# A helical minibinder against a peptidase M15C domain protein

The target is a peptidase M15C domain-containing protein from Phyllobacteriaceae, and the binder has 91 residues.

Target sequence: MSVADKVRALVERVAERQSVLPDPKRAKRVFPLLPPPLVLDPFEVKPVLIKETGYSQALAGIVDTEFIKTVRYGEQQYRADALGAHPIIIEFSTLLVRRMRALGVPMFPHSIWRGEAEQNAAYRRGTSDAQYPESPHNRGCAVDVIHSRKAWDLTARQWLLIGHVGKEIAASKGWKLVWGGDWRKKPTDEIGWDPAHWELASWRSHAMARLPPPVRATR

Starting binder: SEERRRELEEILRELLRDIEEEDREVEELLELFQELEEERFEELARRGELSPRGARYTPAERVVYQELMRVYRAIREDEMLVARVRQALAQ

Predicted structure:
């Protein structure tokens, strides 16, 4: 099937859906009858032991299966402003978070899109080296993925584990991503200066404007 | 009760199947978006028109992107429900 045929089929599917019923699976579930959220396991996760010695110790220090069970962990997954961001960045952050969750490590996307005010605040705090509009976050072409409880407070070895996972994802998908954990200021540094950060290698070629939001989305 | 627990387990299985279907849809839509984006970059390169600000996304890219975002919203809703159902099953 050609690309044009796939687009035509998609347009027809979307038009039919918009003129028929909403998805009954979401709107009609009686979820408000469930008890109030408690500290429980919202996602059953079975940690996978990494056999290499250095990564076993690194992994043990960031596992938190109790927090993965919480509703707050679930809320973290959608807190960052992803509206209009490049879809490779959105999918990459989803896959990285899921891979780390399978290892028992709670993580979440902290930043994706940053507008002018947010970007300049990050520059003033020292959490970004760029002023607006000189960051890939200003084009929706980057994501910062951090630990749900420890935020950025991870060891170099722990960040290297996360970087390894992210690089495997990118390689498996054929995506050209750049990881801030590779940006070593000195050759002797174990980790680059921005290890939460992932960006499209091509980010400077992307538009400054957000991609359009979903047509029927309301808040 | 055993009946309530069974109902919640059934709901959980349905939600997880929905997420699997939504994940497949995302994969298909993202592949389609990448194909369209590559076609646009190749056309711009043939014309010698690549720029630092990039060319505008085509109408086709925008339609695919809108559908991707709808599916991600559906996944978010389903995952939040999974969290609530698993919480209830743990009681």
């Amino acid at each position: 099937m050609s690309v044009a045929d796939k687009v035509r089929a998609l347009v027809e599917r979307v038009a039919e859906r918009q003129s028929v019923l909403p998805d009954p699976k979401r709107a009609k579930r009686v979820f408000p009858l469930l008890p109030p959220p408690l500290v429980l396991d919202p996602f059953e996760v079975k940690p996978v032991l990494i056999k290499e010695t250095g990564y076993s110790q690194a992994l043990a220090g960031i596992v938190d299966t109790e927090f993965i069970k919480t509703v707050r962990y679930g809320e973290q997954q959608y807190r960052a402003d992803a509206l209009g961001a490049h879809p490779i960045i959105i999918e990459f952050s989803t896959l990285l978070v899921r891979r780390m969750r399978a290892l028992g490590v709670p993580m979440f996307p902290h930043s994706i899109w940053r507008g002018e005010a947010e970007q300049n605040a990050a520059y003033r705090r020292g959490t970004s080296d760029a002023q607006y509009p000189e960051s890939p976050h200003n084009r929706g072409c980057a994501v910062d993925v951090i630990h749900s409880r420890k935020a950025w407070d991870l060891t170099a070895r722990q960040w290297l584990l996360i970087g390894h996972v992210g690089k495997e994802i990118a390689a498996s998908k054929g995506w050209k991503l750049v990881w801030g954990g590779d940006w070593r200021k000195k050759p002797t540094d174990e980790i680059g200066w921005d290890p939460a950060h992932w960006e499209l290698a091509s980010w400077r070629s992307h538009a400054m404007a957000r991609l359009p939001p979903p047509v029927r989305a309301t808040r | 009760s055993e009946e309530r627990r069974r109902e919640l387990e059934e709901i959980l299985r349905e939600l997880l199947r929905d997420i699997e279907e939504e994940d497949r849809e995302v994969e298909e839509l993202l592949e389609l978006f990448q194909e369209l984006e590559e076609e646009r970059f190749e056309e711009l390169a043939r014309r010698g028109e690549l720029s630092p600000r990039g060319a505008r996304y085509t109408p086709a890219e925008r339609v695919v992107y809108q559908e991707l975002m709808r599916v991600y919203r559906a996944i978010r809703e389903d995952e939040m429900l999974v969290a609530r159902v698993r919480q209830a099953l743990a009681q």

All structures and binding outcomes here are computer predictions, not measurements.

The binder lays two helices across the target. From helix 1, L29, L32 and L36 cover a nonpolar patch formed by target V3, V7 and L10, while L30 and F33 meet target P87. From helix 2, Y65 lies against the target loop at G84 and A85, and Y72 hydrogen-bonds to target E91. Binder D23 and E79 form salt bridges with target R98.

Each variant is built on the incumbent, the best design so far, and compared with it.

## 1. L15→I + E77→S

With L15→I + E77→S, predicted binding is essentially unchanged. Neither binder position holds a steady target contact before or after. The variant adopts a different pose, which the local contacts do not explain, and the starting design stays.

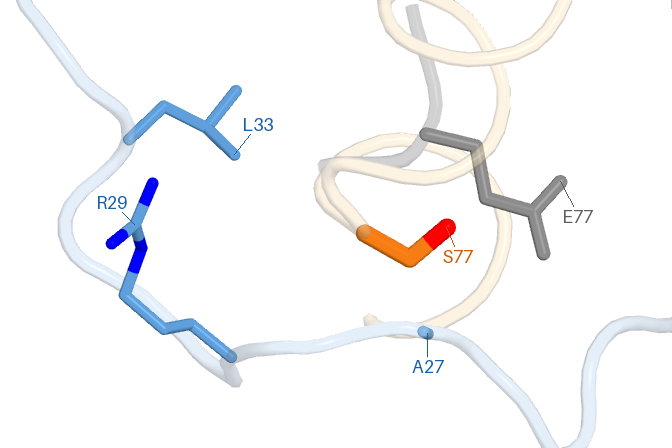
E77→S near target A27, R29 and L33, with the old binder laid onto the new pose; in close-ups the old side chain is gray, the new one orange and target residues blue. These views use one predicted model apiece and draw its polar contacts as dashes; the text follows the consensus of the predictions, so the two can differ.

## 2. R53→I + V63→Y

R53→I + V63→Y performs on a par with the incumbent in silico. Binder position 53 gives up faint contacts with target R139 and M208. The larger Y63 reaches target V11 as well as L10, but binder V64 loses L10, so the ring may simply redistribute the packing.

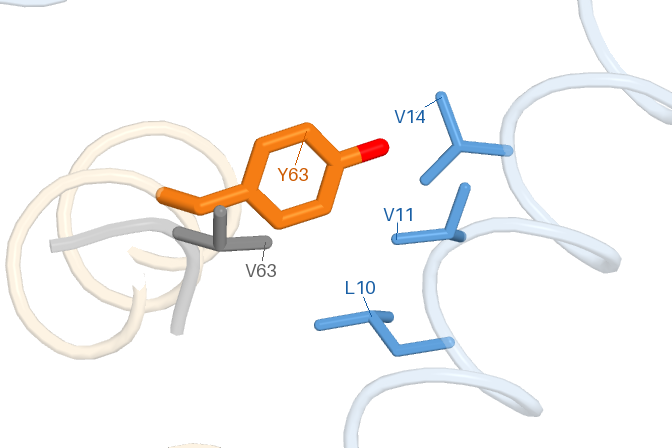
V63→Y beside target L10, V11 and V14.

## 3. R70→A + E77→Y

The predicted effect of R70→A + E77→Y is strongly negative. Binder R70 lies against target R17 despite their like charges, and E77 has no steady partner. The variant cannot be placed reliably, so lost packing at 70 and added bulk at 77 both remain possible causes.

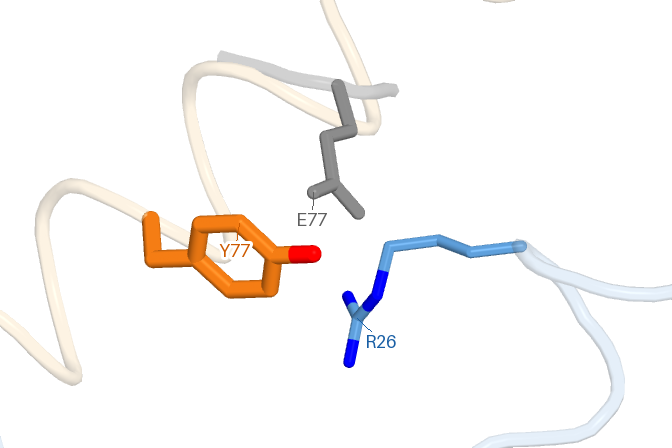
E77→Y near target R26, with the variant laid onto the incumbent's pose.

## 4. L15→W + Q34→F

L15→W + Q34→F underperforms badly in silico. Binder Q34 rests on target I88, whereas L15 has no lasting contact. Either large ring might crowd its surroundings, but with no dependable pose the two swaps cannot be told apart.

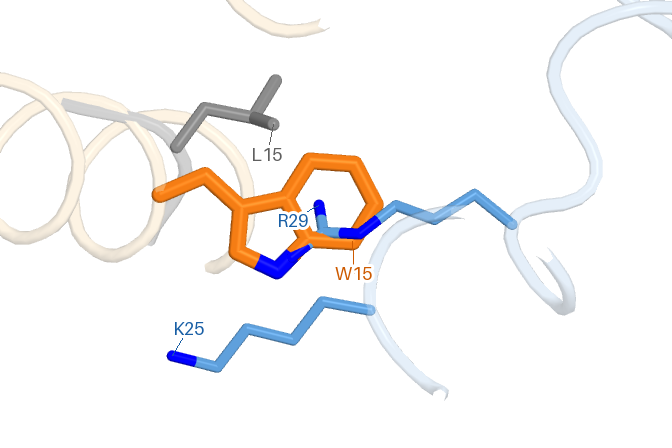
L15→W near target K25 and R29, with the variant laid onto the incumbent's pose.

## 5. V82→I + A90→L

V82→I + A90→L has a neutral predicted effect. Binder I82 loses the contact that valine makes with target F43, and position 90 finds no partner with either side chain. The extra hydrocarbon adds no packing, and the incumbent stands.

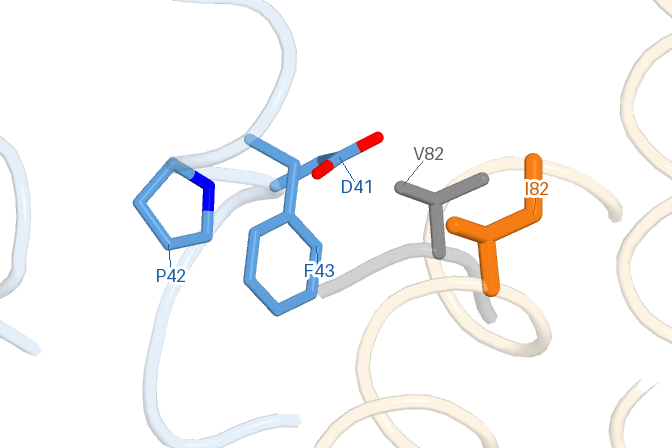
V82→I near target D41, P42 and F43.

## 6. L36→Q + G54→T

For L36→Q + G54→T, the predicted effect is sharply negative, and the pose becomes uncertain. Binder L36 covers target V3 and V7, a nonpolar surface ill suited to an amide. G54 makes no steady contact, but threonine could restrict the binder's loop, so either swap may be responsible.

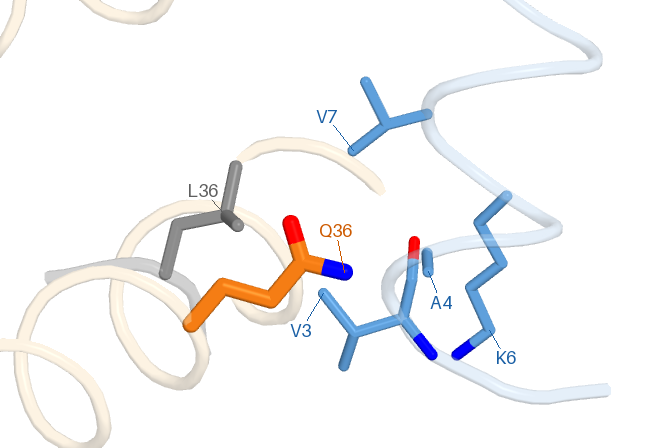
L36→Q near target V3, A4, K6 and V7, with the variant laid onto the incumbent's pose.

## 7. E21→D + D23→I

E21→D + D23→I underperforms in silico. Binder D23 forms a salt bridge with target R98, which isoleucine only grazes, while position 21 stays out of contact. Losing that charge pair is the likelier cause, and gains elsewhere, including a bridge from binder D18 to target R29, do not compensate.

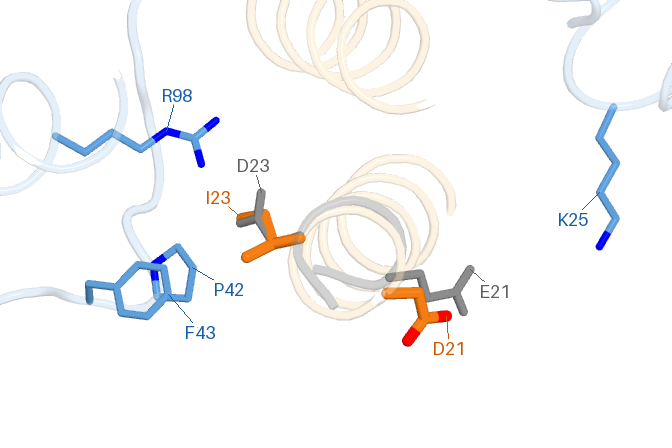
D23→I and E21→D, shown with target K25, P42, F43 and R98.

## 8. E20→A + R53→A

E20→A + R53→A outperforms in silico and becomes the incumbent. Binder position 20 has no steady contact either way. A53 brushes target R139 and M208, as arginine does, and also R204 and H206. Alanine may sit more easily near these arginines, or favor the helix at 20, but such light contacts do not settle the cause.

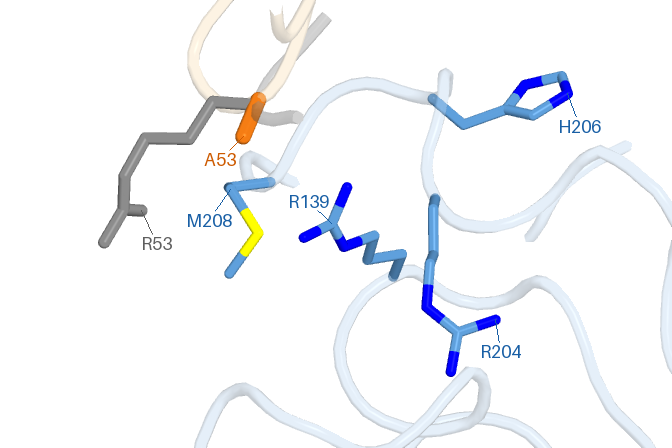
R53→A near target R139, R204, H206 and M208.

## 9. L32→Q + Y65→L

The predicted effect of L32→Q + Y65→L is negative. Binder Q32 leaves target K6 and V7 and only skims L10. L65 keeps target P87 and L211 but cannot make tyrosine's hydrogen bonds to the backbone of G84 and A85. The pose shifts and binder L29, R62 and M69 lose packing, so both swaps plausibly contribute.

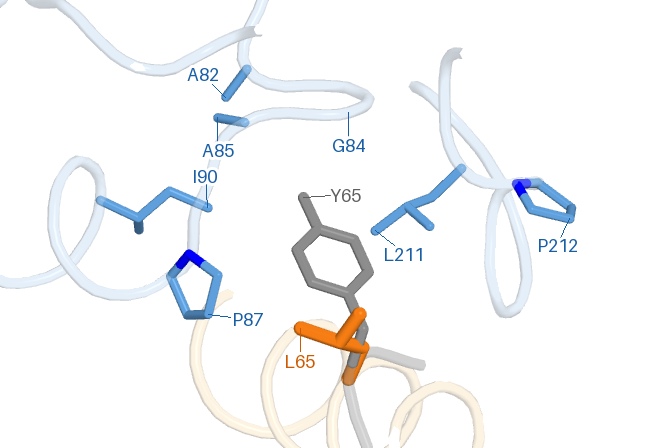
Y65→L among target G84, A85, P87 and L211.

## 10. Q66→R + Y72→R

Q66→R + Y72→R leaves predicted binding about level. In a shifted pose, binder position 66 moves from target V215 to P212. R72 keeps target I90, replaces the hydrogen bond to E91 with a salt bridge, and hydrogen-bonds to T94. Packing lost at binder F41 and E79 may offset these gains.

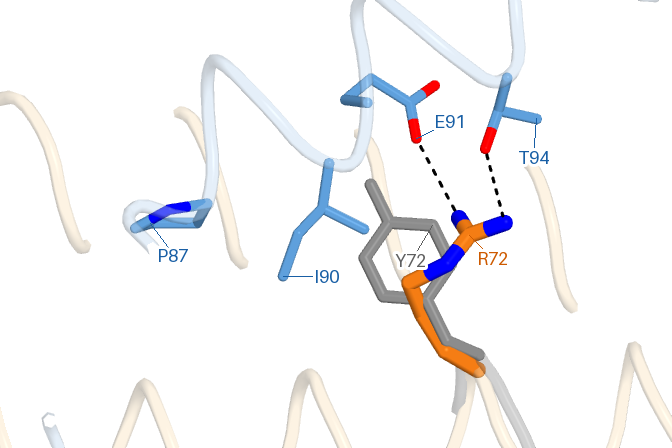
Y72→R beside target P87, I90, E91 and T94.

## 11. R17→E + Y72→R

R17→E + Y72→R matches the incumbent in silico. Binder position 17 has no steady contact with either charge. R72 again engages target E91 and T94, this time without I90, and binder Y65 loses its hydrogen bond to target G84. In both pairings, arginine at 72 looks like an even trade for tyrosine, and it is not kept.

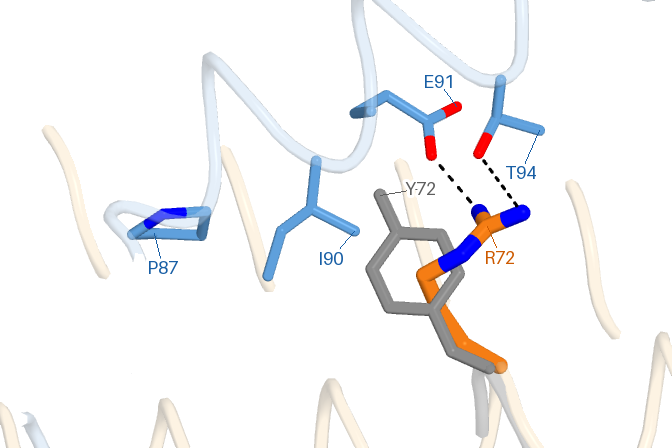
Y72→R with target P87, I90, E91 and T94.

## 12. L30→F + R70→H

L30→F + R70→H underperforms the incumbent in silico. Binder F30 meets the same target residues as leucine (P87, I88, E91 and W175), but nearby binder Q34 loses I88, hinting at crowding. H70 hardly reaches target R17. Position 70 has now changed in two unfavorable variants, so arginine's packing may outweigh its repulsion, though neither variant isolates it.

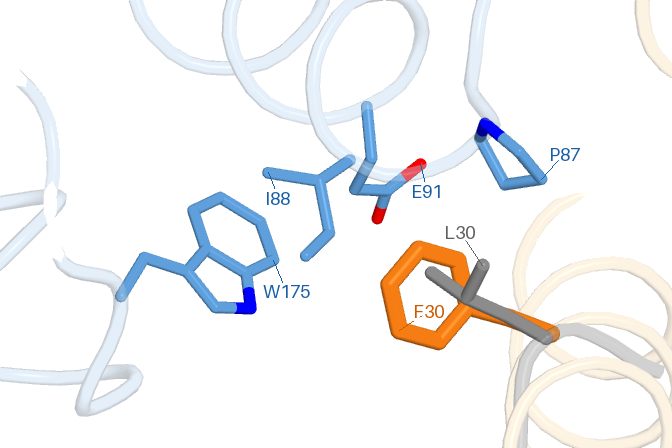
L30→F against target P87, I88, E91 and W175.

## 13. E37→L + R86→S

E37→L + R86→S has a strongly negative predicted effect and yields no trustworthy pose. Binder E37 hydrogen-bonds to target H86 and H206, which a leucine side chain cannot do. Binder R86 only brushes target D41, F43 and E44, making the lost histidine bonds the more likely explanation.

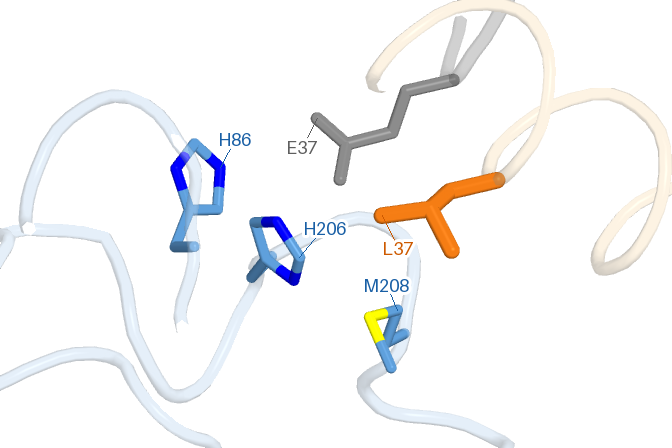
E37→L near target H86, H206 and M208.

## 14. L81→E + A83→I

L81→E + A83→I outperforms by a wide margin in silico and is carried forward. Binder position 81 lacks a steady contact before and after. A83 touches target D41, whereas I83, in a shifted pose, nestles against F43, T70 and V71. Binder Y72 gains a hydrogen bond to the backbone of target E91, and R76 gains hydrogen bonds to target Y78 and T94. The branched side chain probably seats helix 2 on this largely nonpolar patch, although E81 may help.

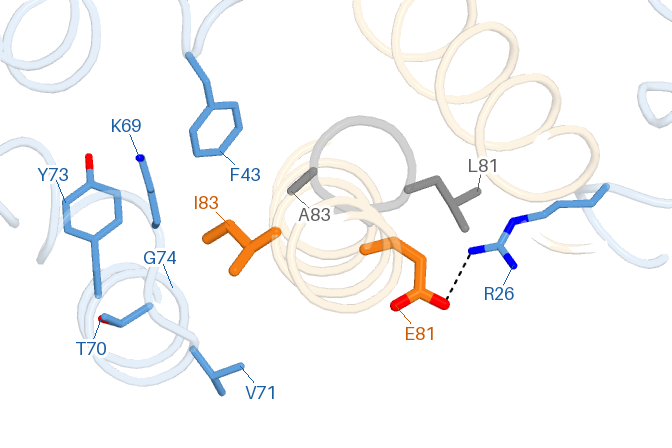
A83→I and L81→E, with target residues including F43, T70 and V71.

## 15. L29→I + P52→V

The predicted effect of L29→I + P52→V is negligible. Binder I29 loosens its hold on target L10, and V52 loses proline's faint touch on target S205. Binder E67 picks up target V14, perhaps balancing these small losses.

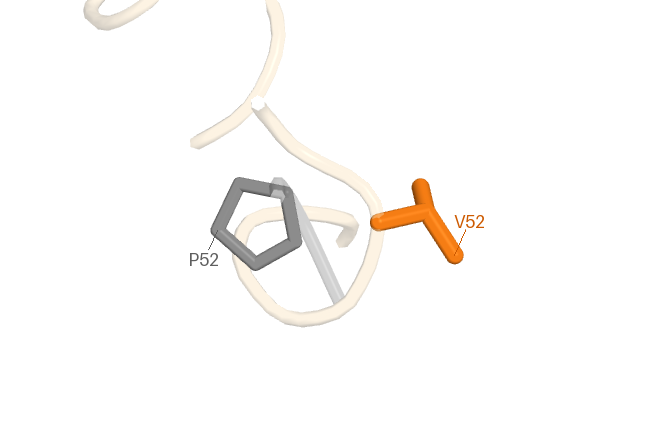
P52→V, with no target residue close enough to be drawn.

## 16. A53→R + Q66→M

A53→R + Q66→M ties with the incumbent in silico. The restored binder R53 forms a salt bridge with target E134 but sits near the like charge of R139. M66 gives up target V215 and only grazes P212. The tie cautions against crediting the gain in variant 8 to A53 alone.

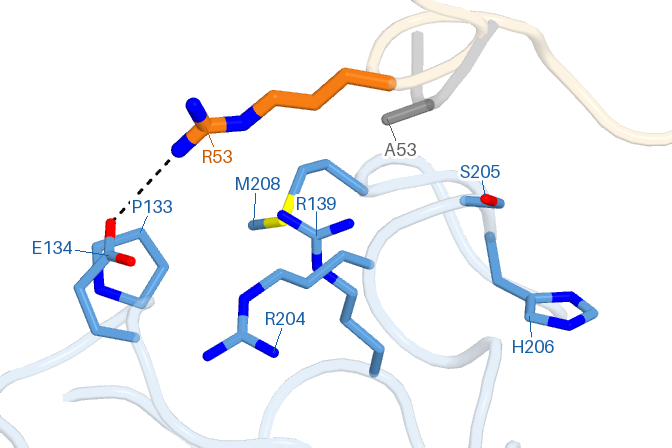
A53→R near target E134, R139, R204 and H206.

## 17. E14→Y + E81→Y

E14→Y + E81→Y makes no appreciable predicted difference. Binder Y14 trades a slight contact with target R26 for packing against F31, and Y81 finds no steady partner. Glutamate at 81 thus seems dispensable, which points toward I83 as the main contributor in variant 14.

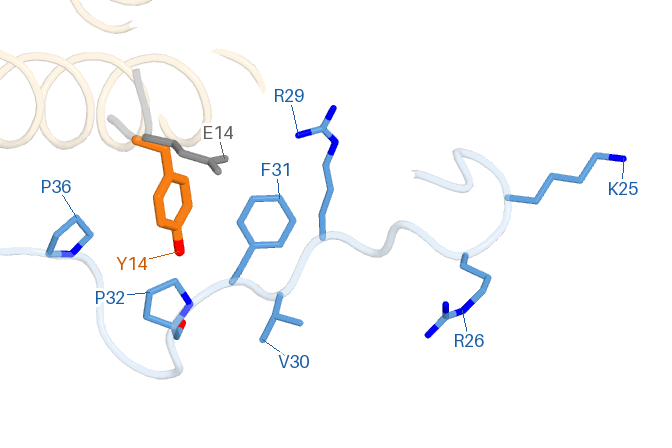
E14→Y near target R26, R29 and F31.

## What the target wants from a binder

The best design is variant 14, which carries E20→A + R53→A + L81→E + A83→I. It far outperforms the start in silico, and its interface is predicted with confidence.

Final binder: SEERRRELEEILRELLRDIAEEDREVEELLELFQELEEERFEELARRGELSPAGARYTPAERVVYQELMRVYRAIREDEMEVIRVRQALAQ

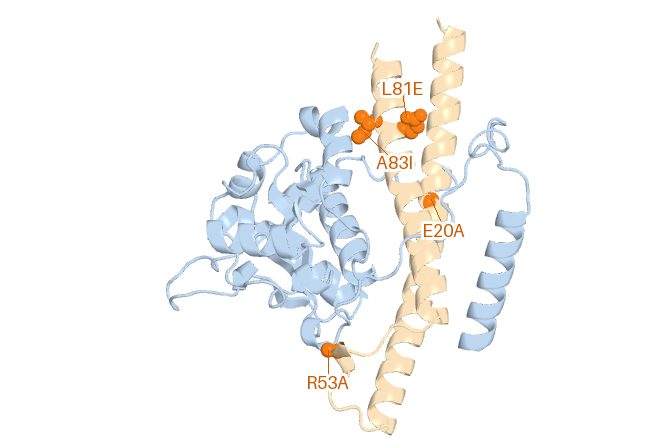
The whole final complex, with the target pale blue, the binder pale orange and side chains that differ from the start as orange spheres.

The predictions favor aliphatic side chains on the target's nonpolar patches: binder L32 and L36 over target V3 and V7, L30 against P87 and W175, and I83 against F43, T70 and V71.

They also favor specific polar partners. Binder D23 and E79 supply acids for target R98, E37 hydrogen-bonds to target H86 and H206, and Y65 combines packing with hydrogen bonds to the backbone of target G84 and A85. At binder position 72, either tyrosine or arginine can serve target E91. Binder R70 appears worth keeping despite the neighboring positive charge.

The changes to avoid are polar swaps at binder 32 and 36, nonpolar swaps at 23 and 37, loss of tyrosine at 65, shorter side chains at 70, and bulky rings at 15, 30, 34 or 77. Each comes from a paired swap, so these cautions are inferences. Added contacts at binder 14 and 63 bring no predicted gain in the variants tried, while the largest gain accompanies new packing at 83 and new hydrogen bonds along helix 2.